# Editing a minibinder against a GreA/GreB-family protein

The surface covered by this binder had two parts: a helical face where leucines lay among charged side chains, and a neighbouring hydrophobic patch bordered by acidic residues. It belonged to a transcription elongation factor GreA/GreB C-terminal domain-containing protein from Actinomycetes. The 68-residue minibinder laid its second helix along the helical face, while its first helix and connecting loop met the patch and its border.

Target sequence: MSERQTPDADTKRRVVDALTERVREELAATQAKVDSEQAASELDPEDVVRADDQSQADDAGDLKPLLERSASRQQEILDAIEALDFSETDTARPGAVIGFDGDRYVLGVVADAFEVDGITYEGIAPDAPVAAAVDGLSAGDSFPIGTRTVRLDFVI

Starting binder sequence: SEEEEIIREIIKLIIRIIRLLERLERMFEKNRGGEDPYYYNEREIEDIIEEIIILFYEIYEALERMRQ

The two are predicted to dock like this:
């Protein structure tokens, strides 16, 4: 599993493509849900209902704003991906793929864990403290995480 | 069948919730060992909680369709 832990440029491209496509798919699905909740809201905004039936109207009124915020977050992530420089780099900066503690990360973007070629990657938000701690470092350099000192395994 | 499709939809929603809860658990464990959250910020935690809430609402809507 941890054999040959340094990704190459082709792997980085696949990582970025997988992340981008996942966010695009999530955004499309969320927007479809927003559209569906809008239609449900318009069908039954003021009906007098039994307790059980009132839940549909109340859910549509509560759920749509939540879905809209979700779509906005996903759009912000996609915009961030499009703004990042994913070219290869020897130093950690937004757009790098880095490794430490046996894990792999995409620096500068919010992303839940996802797999590429059976290997898990996760995003590091640009404002997370670890992003500042690694900024400008190279493979082999050390940085703090809480009370621990951690070594940067790779940067690409 | 229509009922089988709704059940499959609910199962997918539950699986998504479980994955988000697992992520939240990891974030709490990584961030709560001290005073400094290093991997994630509070906004990320709040966003994940909100996504879970959305999924529970969707499950409720699917259950309402089965009752009709």

All structures and outcomes described here were computed by a model, and none was measured in an experiment. Target residues are always labelled as such, and all others belong to the binder.

## 1. I54V

In the second helix, I54 rested against target L66 and L67, and I54V shortened it by one carbon. Predicted affinity fell sharply, and the model could not place the mutant with confidence. The leucine pair may need the full reach of isoleucine, although there was no reliable structure to confirm this.

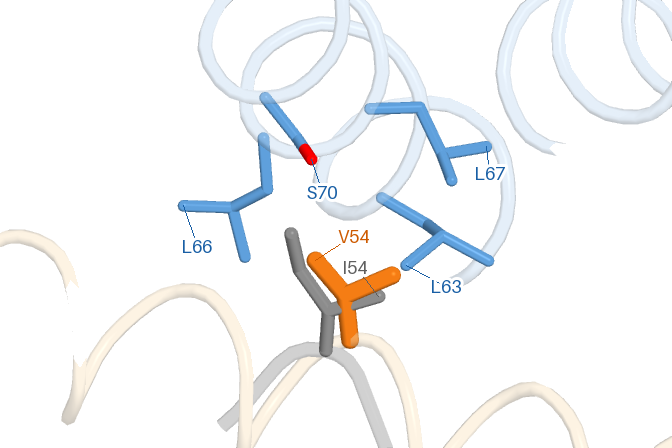
I54V beside target L63, L66, L67 and S70, with the old side chain in gray, the new one in orange and target residues in blue. Here and below, any dashes link polar atoms that lie close in one sampled model; the discussion ignores those that don't recur across predictions.

## 2. E51N, Y57R and R67Y

These edits all lay in the second helix. E51 had bonded to target S70 and R73, Y57 had covered target D59, D62, L63 and L66, and R67 had no lasting partner. The mutant was far less likely to bind, by the model, than the starting design. No dependable pose emerged. Removing a salt bridge or putting a charge near leucines could have hurt, but the effects could not be separated.

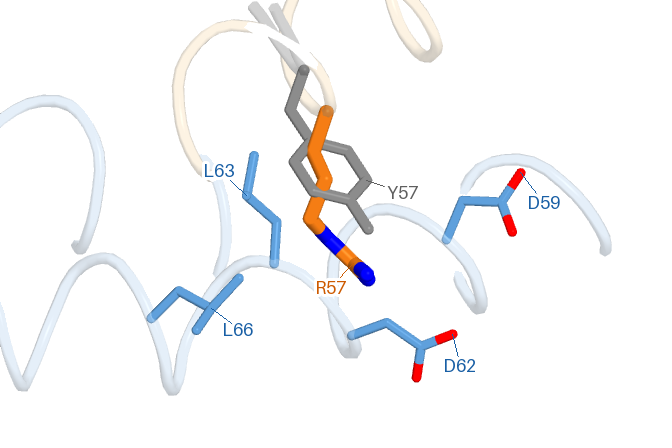
Y57R with target D59, D62, L63 and L66.

## 3. Y38L, E61Q and R67N

Loop residue Y38 touched target P129 and I145 and shared a backbone hydrogen bond with target V130. E61 sat near the like charge of target E37, while R67 made no regular contact. With all three replaced, predicted affinity hardly moved, and the starting design was retained. L38 kept the backbone bond and the contact with target I145, and Q61 hydrogen-bonded to target E37. A loss in packing may have cancelled a gain from relieving repulsion.

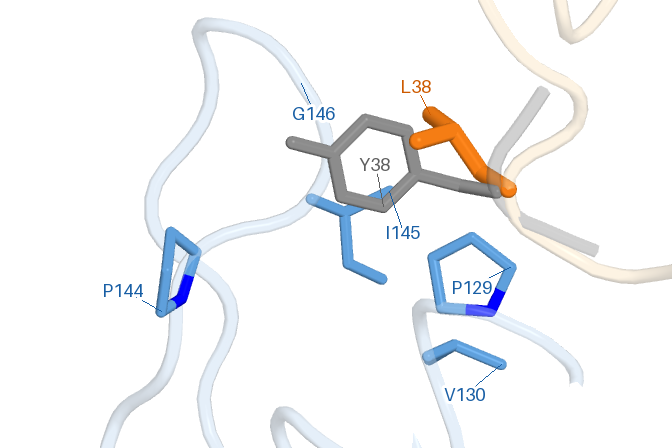
Y38L among target P129, V130, P144, I145 and G146.

## 4. E61K

E61K reversed the charge of the second-helix glutamate that faced target E37. The mutant was predicted to bind more tightly and became the running best. K61 formed a salt bridge with target E37, while Y57 lost touch with target D59 and E44 no longer sat close to target D127. Turning a repulsion into an attraction was the likeliest source of the gain.

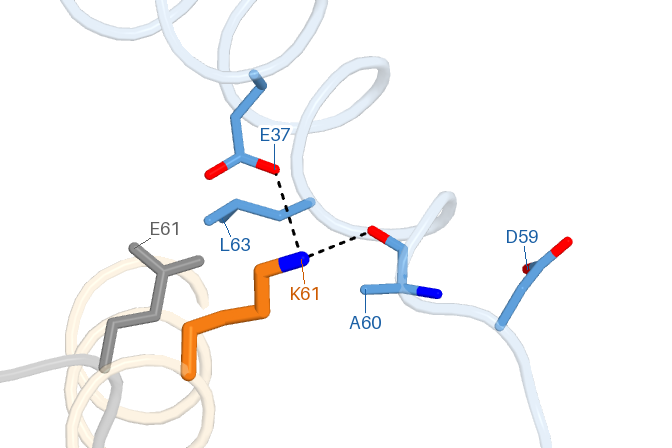
E61K near target E37, D59, A60 and L63.

## 5. Y38W, R43K and A62V

In the running best, Y38 lay against target P129, I145 and G146, R43 paired with target D127, and A62 had no stable contact. This combination was a much poorer predicted binder. The pose shifted, with W38 meeting target F100, Y105, I124 and V130. K43 did not keep the salt bridge, K30 lost target D103 and Y105, and R23 stopped packing against target D112. Accommodating the larger ring may have displaced the binder, though no edit was isolated here.

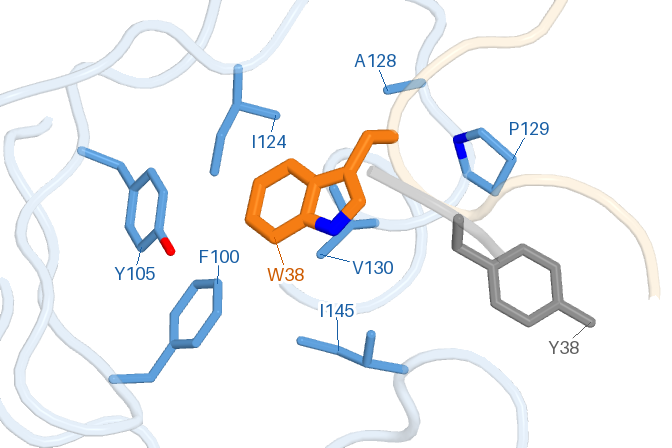
Y38W with target F100, Y105, I124, P129, V130 and I145.

## 6. Y57L

Y57L put a smaller, aliphatic side chain where tyrosine had leaned on target L63 and L66. Predicted affinity rose, and the edit joined E61K in the running best. L57 touched only target L63, so added contact did not explain the gain. Leucine favors helices more than tyrosine does, and it may also have fitted this face more easily.

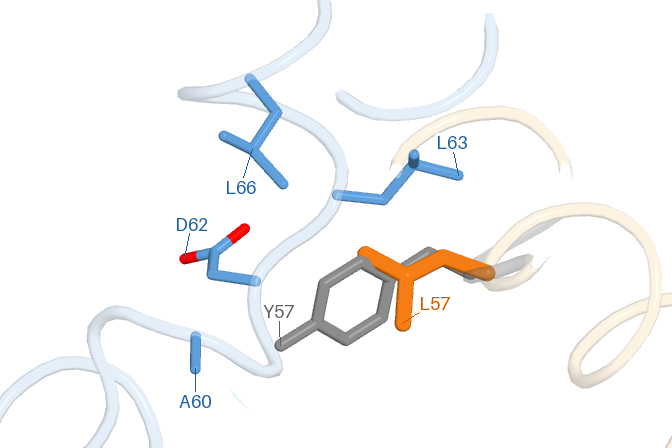
Y57L beside target A60, D62, L63 and L66.

## 7. Y38W

On its own, Y38W enlarged the loop residue that sat on target P129 and I145. The mutant was predicted to bind far more weakly. W38 preserved the backbone bond to target V130 and packed against target F100, V130 and I145, but it left target P129, and K30 lost its salt bridge to target D103. The bulkier ring probably disturbed the fit around it, despite finding new hydrophobic partners.

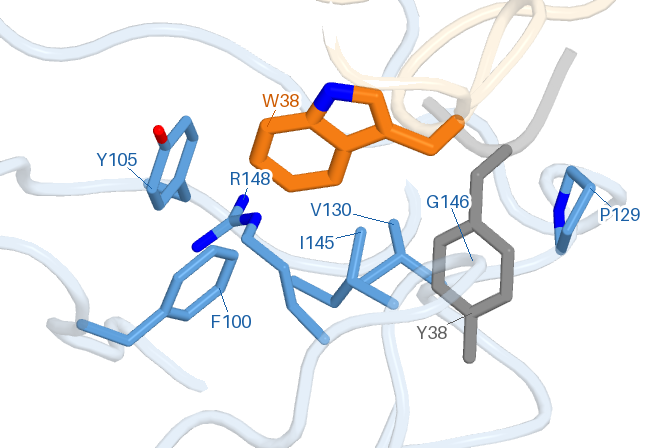
Y38W amid target F100, Y105, P129, V130, I145 and G146.

## 8. E44Y

Early in the second helix, E44 only grazed target V110 and A125. Exchanging it for tyrosine gave a design that was inferior by the score. Y44 settled against target V110, but Y40 separated from target E122 and K30 from target D103. The new packing apparently did not repay the polar contacts lost elsewhere.

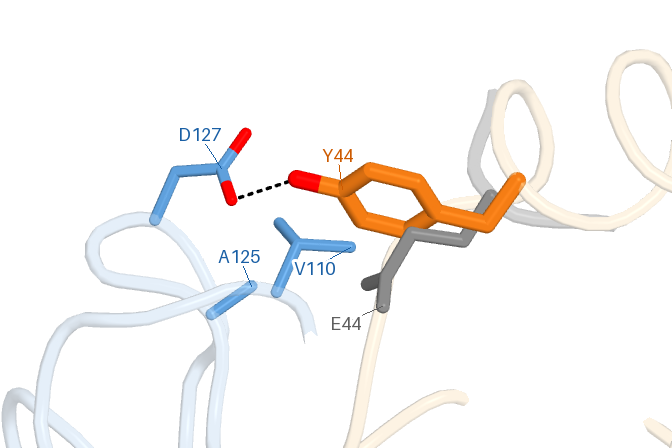
E44Y next to target V110, A125 and D127.

## 9. R23F, Y38W and E44Y

R23, in the first helix, formed salt bridges with target D112 and E122. It was replaced along with Y38, which lay on target P129 and I145, and the lightly engaged E44. Predicted affinity fell. In a shifted pose, F23 met target A111 and D112, W38 spread across the hydrophobic patch, and Y44 hydrogen-bonded to target D127. Y39 lost target F100 and I145, suggesting that the two loop rings competed for one surface. The fall was smaller than with Y38W alone, so the costs of edits did not simply accumulate.

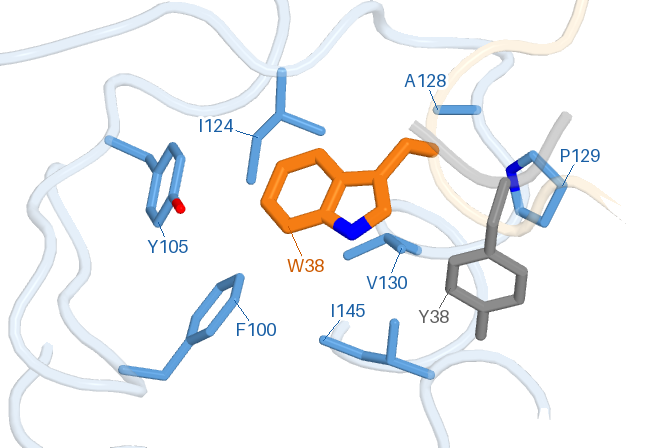
Y38W surrounded by target F100, Y105, I124, P129, V130 and I145.

## 10. E51D

E51D shortened the acid that hydrogen-bonded to target S70 and paired with target R73. The mutant was about as likely to bind, by the model, and was not carried forward. D51 made both interactions, which suggested that the carboxylate mattered more than the length of the side chain.

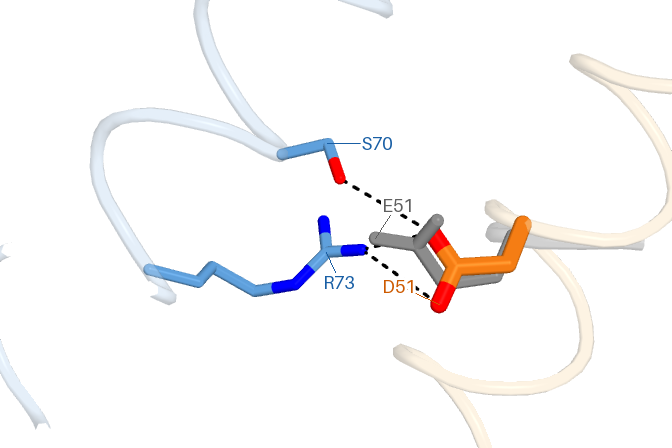
E51D with target S70 and R73.

## 11. R23F, Y39F and E44Y

Before these edits, R23 bridged to target D112 and E122, loop residue Y39 rested on target F100 and I145, and E44 brushed target V110 and A125. The result was a poorer predicted binder. F23 lay against target A111 and D112, F39 reached target F100, Y105, I124 and V130, and Y44 again bonded to target D127. The added packing seemed too little to offset losing the arginine's salt bridges and some contact at Y38 and Y40.

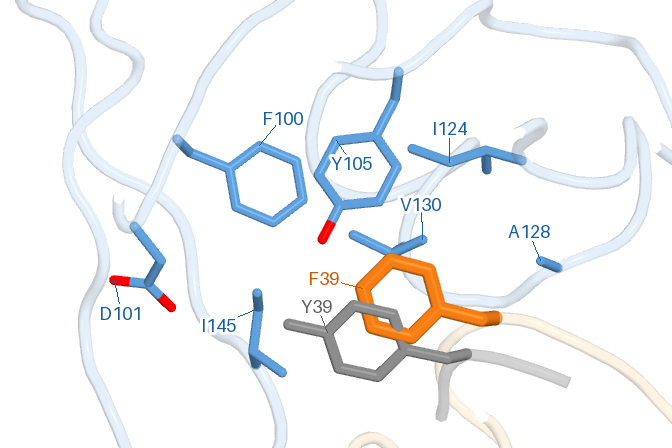
Y39F among target F100, Y105, I124, V130 and I145.

## 12. R23F, Y40F and R43Q

All three original residues faced acids: R23 paired with target D112 and E122, Y40 hydrogen-bonded to target E122, and R43 just reached target D127. Predicted affinity dropped steeply, and the model found no trustworthy placement. Stripping two positive charges and a hydroxyl plausibly left the acidic border without enough partners, but each edit's share was unknown.

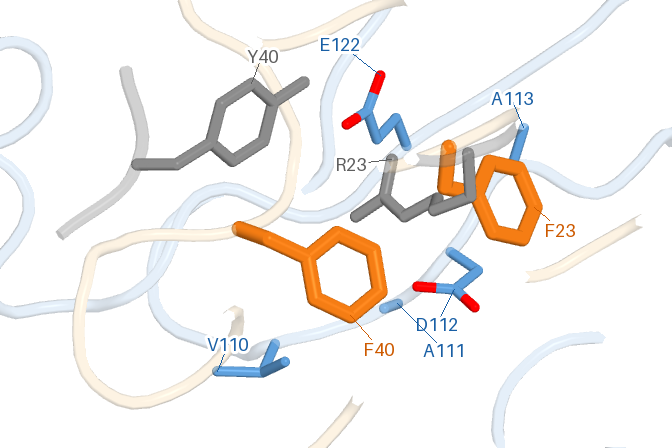
R23F and Y40F, laid onto the earlier design's pose, with target V110, A111, D112, A113 and E122.

## 13. R23F

Here R23F was the only edit, replacing the partner of target D112 and E122. The mutant was far inferior by the score. F23 touched target A111 and D112, and R26 took up a salt bridge with target D112, while Y38 lost target P129 and E58 lost target L63. A neutral ring seemed a poor substitute for arginine between two acids. The milder losses in mutants 9 and 11 hinted that Y44 had partly compensated there.

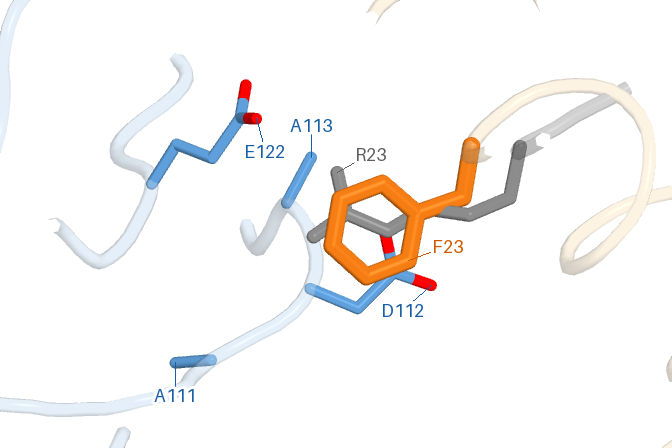
R23F beside target A111, D112, A113 and E122.

## 14. Y39F

Y39F removed the hydroxyl from the ring lying on target F100 and I145. Predicted affinity was essentially unchanged, and the running best kept its tyrosine. F39 contacted target F100, Y105 and V130, while R32 came near the like charge of target R148. The hydroxyl appeared dispensable, since either ring could find hydrophobic partners.

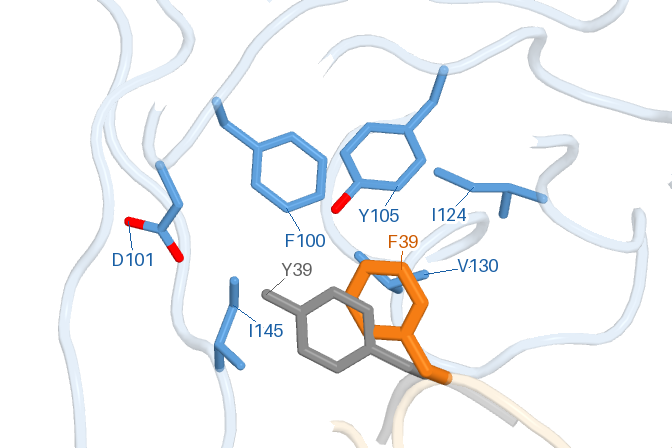
Y39F with target F100, D101, Y105, I124, V130 and I145.

## 15. Y39R, I54V and L57R

Each edit altered a hydrophobic contact: Y39 with target F100 and I145, I54 with target L66 and L67, and L57 with target L63. The mutant was predicted to bind much more weakly. R39 only skimmed target E122 and A128, R57 moved to target G61, and K30 lost target D103 and Y105. V54 still reached both leucines, but that edit had been costly alone. The arginines probably suited their nonpolar sites poorly as well.

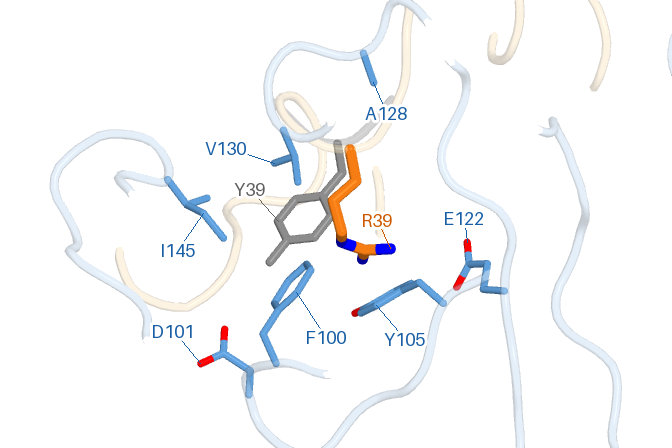
Y39R near target F100, Y105, E122, A128, V130 and I145.

## 16. Y39F, L57Y and K61E

This mutant changed Y39, on target F100 and I145, and restored the starting residues in place of L57 and K61. Both of those had touched target L63, and K61 had paired with target E37. The design was less likely to bind, by the model. Y57 regained target L66, but E61 again faced the negative charge of target E37. Because Y39F alone had been neutral and packed the same way here, the reversions probably caused the loss.

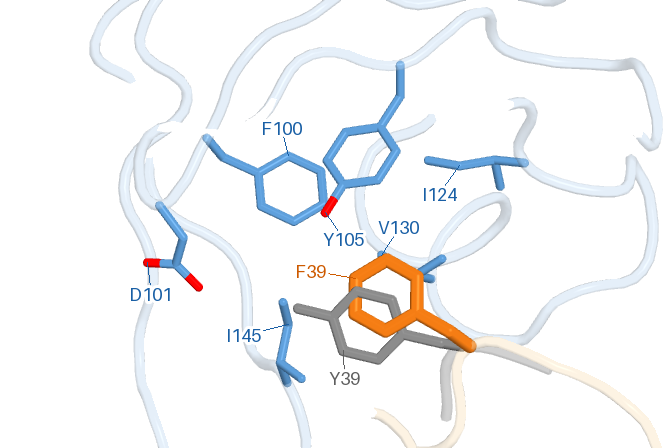
Y39F amid target F100, D101, Y105, I124, V130 and I145.

## 17. R19E, P37N and N41P

R19, in the first helix, had no consistent target contact. In the loop, P37 grazed target P129 and N41 hydrogen-bonded to target D127. The mutant was a better predicted binder, and all three edits entered the running best. P41 nestled against target A125, D127 and A128, and E44 packed against target V110, while E19 and N37 gained no contacts. Proline may have steadied the loop as well as adding packing, but no mutant tested it alone.

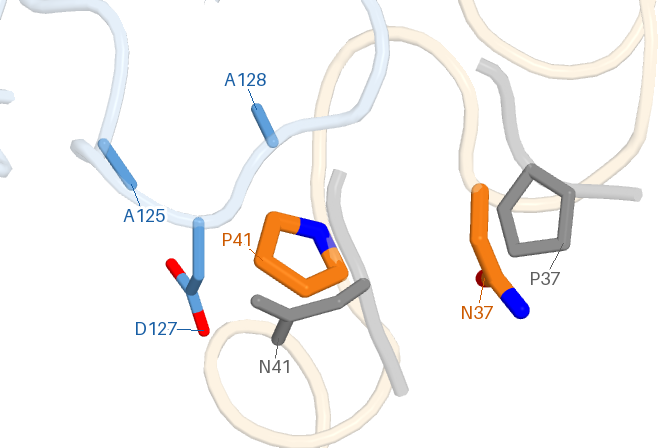
N41P and P37N with target A125, D127 and A128.

## The final design and what the target wants

The best design overall was mutant 17, which carried R19E, P37N, N41P, Y57L and E61K. It was predicted to bind far more tightly than the start, with a confidently modelled interface.

Final binder sequence: SEEEEIIREIIKLIIRIIELLERLERMFEKNRGGEDNYYYPEREIEDIIEEIIILFLEIYKALERMRQ

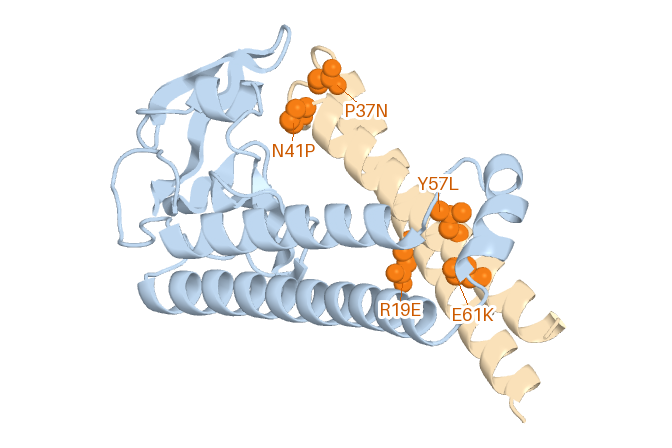
The whole final complex, with the target in pale blue, the binder in pale orange and side chains that differ from the start as orange spheres.

On the helical face, the predictions favored aliphatic side chains flanked by complementary charges. Isoleucine at binder position 54 covered target L66 and L67, leucine at 57 met target A60 and L63, and lysine at 61 paired with target E37. Acids at 47, 50 and 51 gathered around target R73, with either glutamate or aspartate serving at 51, and E58 paired with target K33.

On the hydrophobic patch, they favored tyrosine at 38, with its backbone bond to target V130, and tyrosine or phenylalanine at 39. The acidic border was matched by positive charges at 23, 30 and 43 and by the hydrogen bond from Y40 to target E122. Proline at 41 was favored in the company of E19 and N37.

The predictions argued against shortening I54, enlarging Y38 to tryptophan, replacing R23 with phenylalanine, putting tyrosine at 44 or leaving an acid at 61. Arginine at 39 or 57 also looked unfavorable, though only combinations tested it. Larger rings often gained local packing while contacts elsewhere were lost, so each edit was best judged across the whole interface.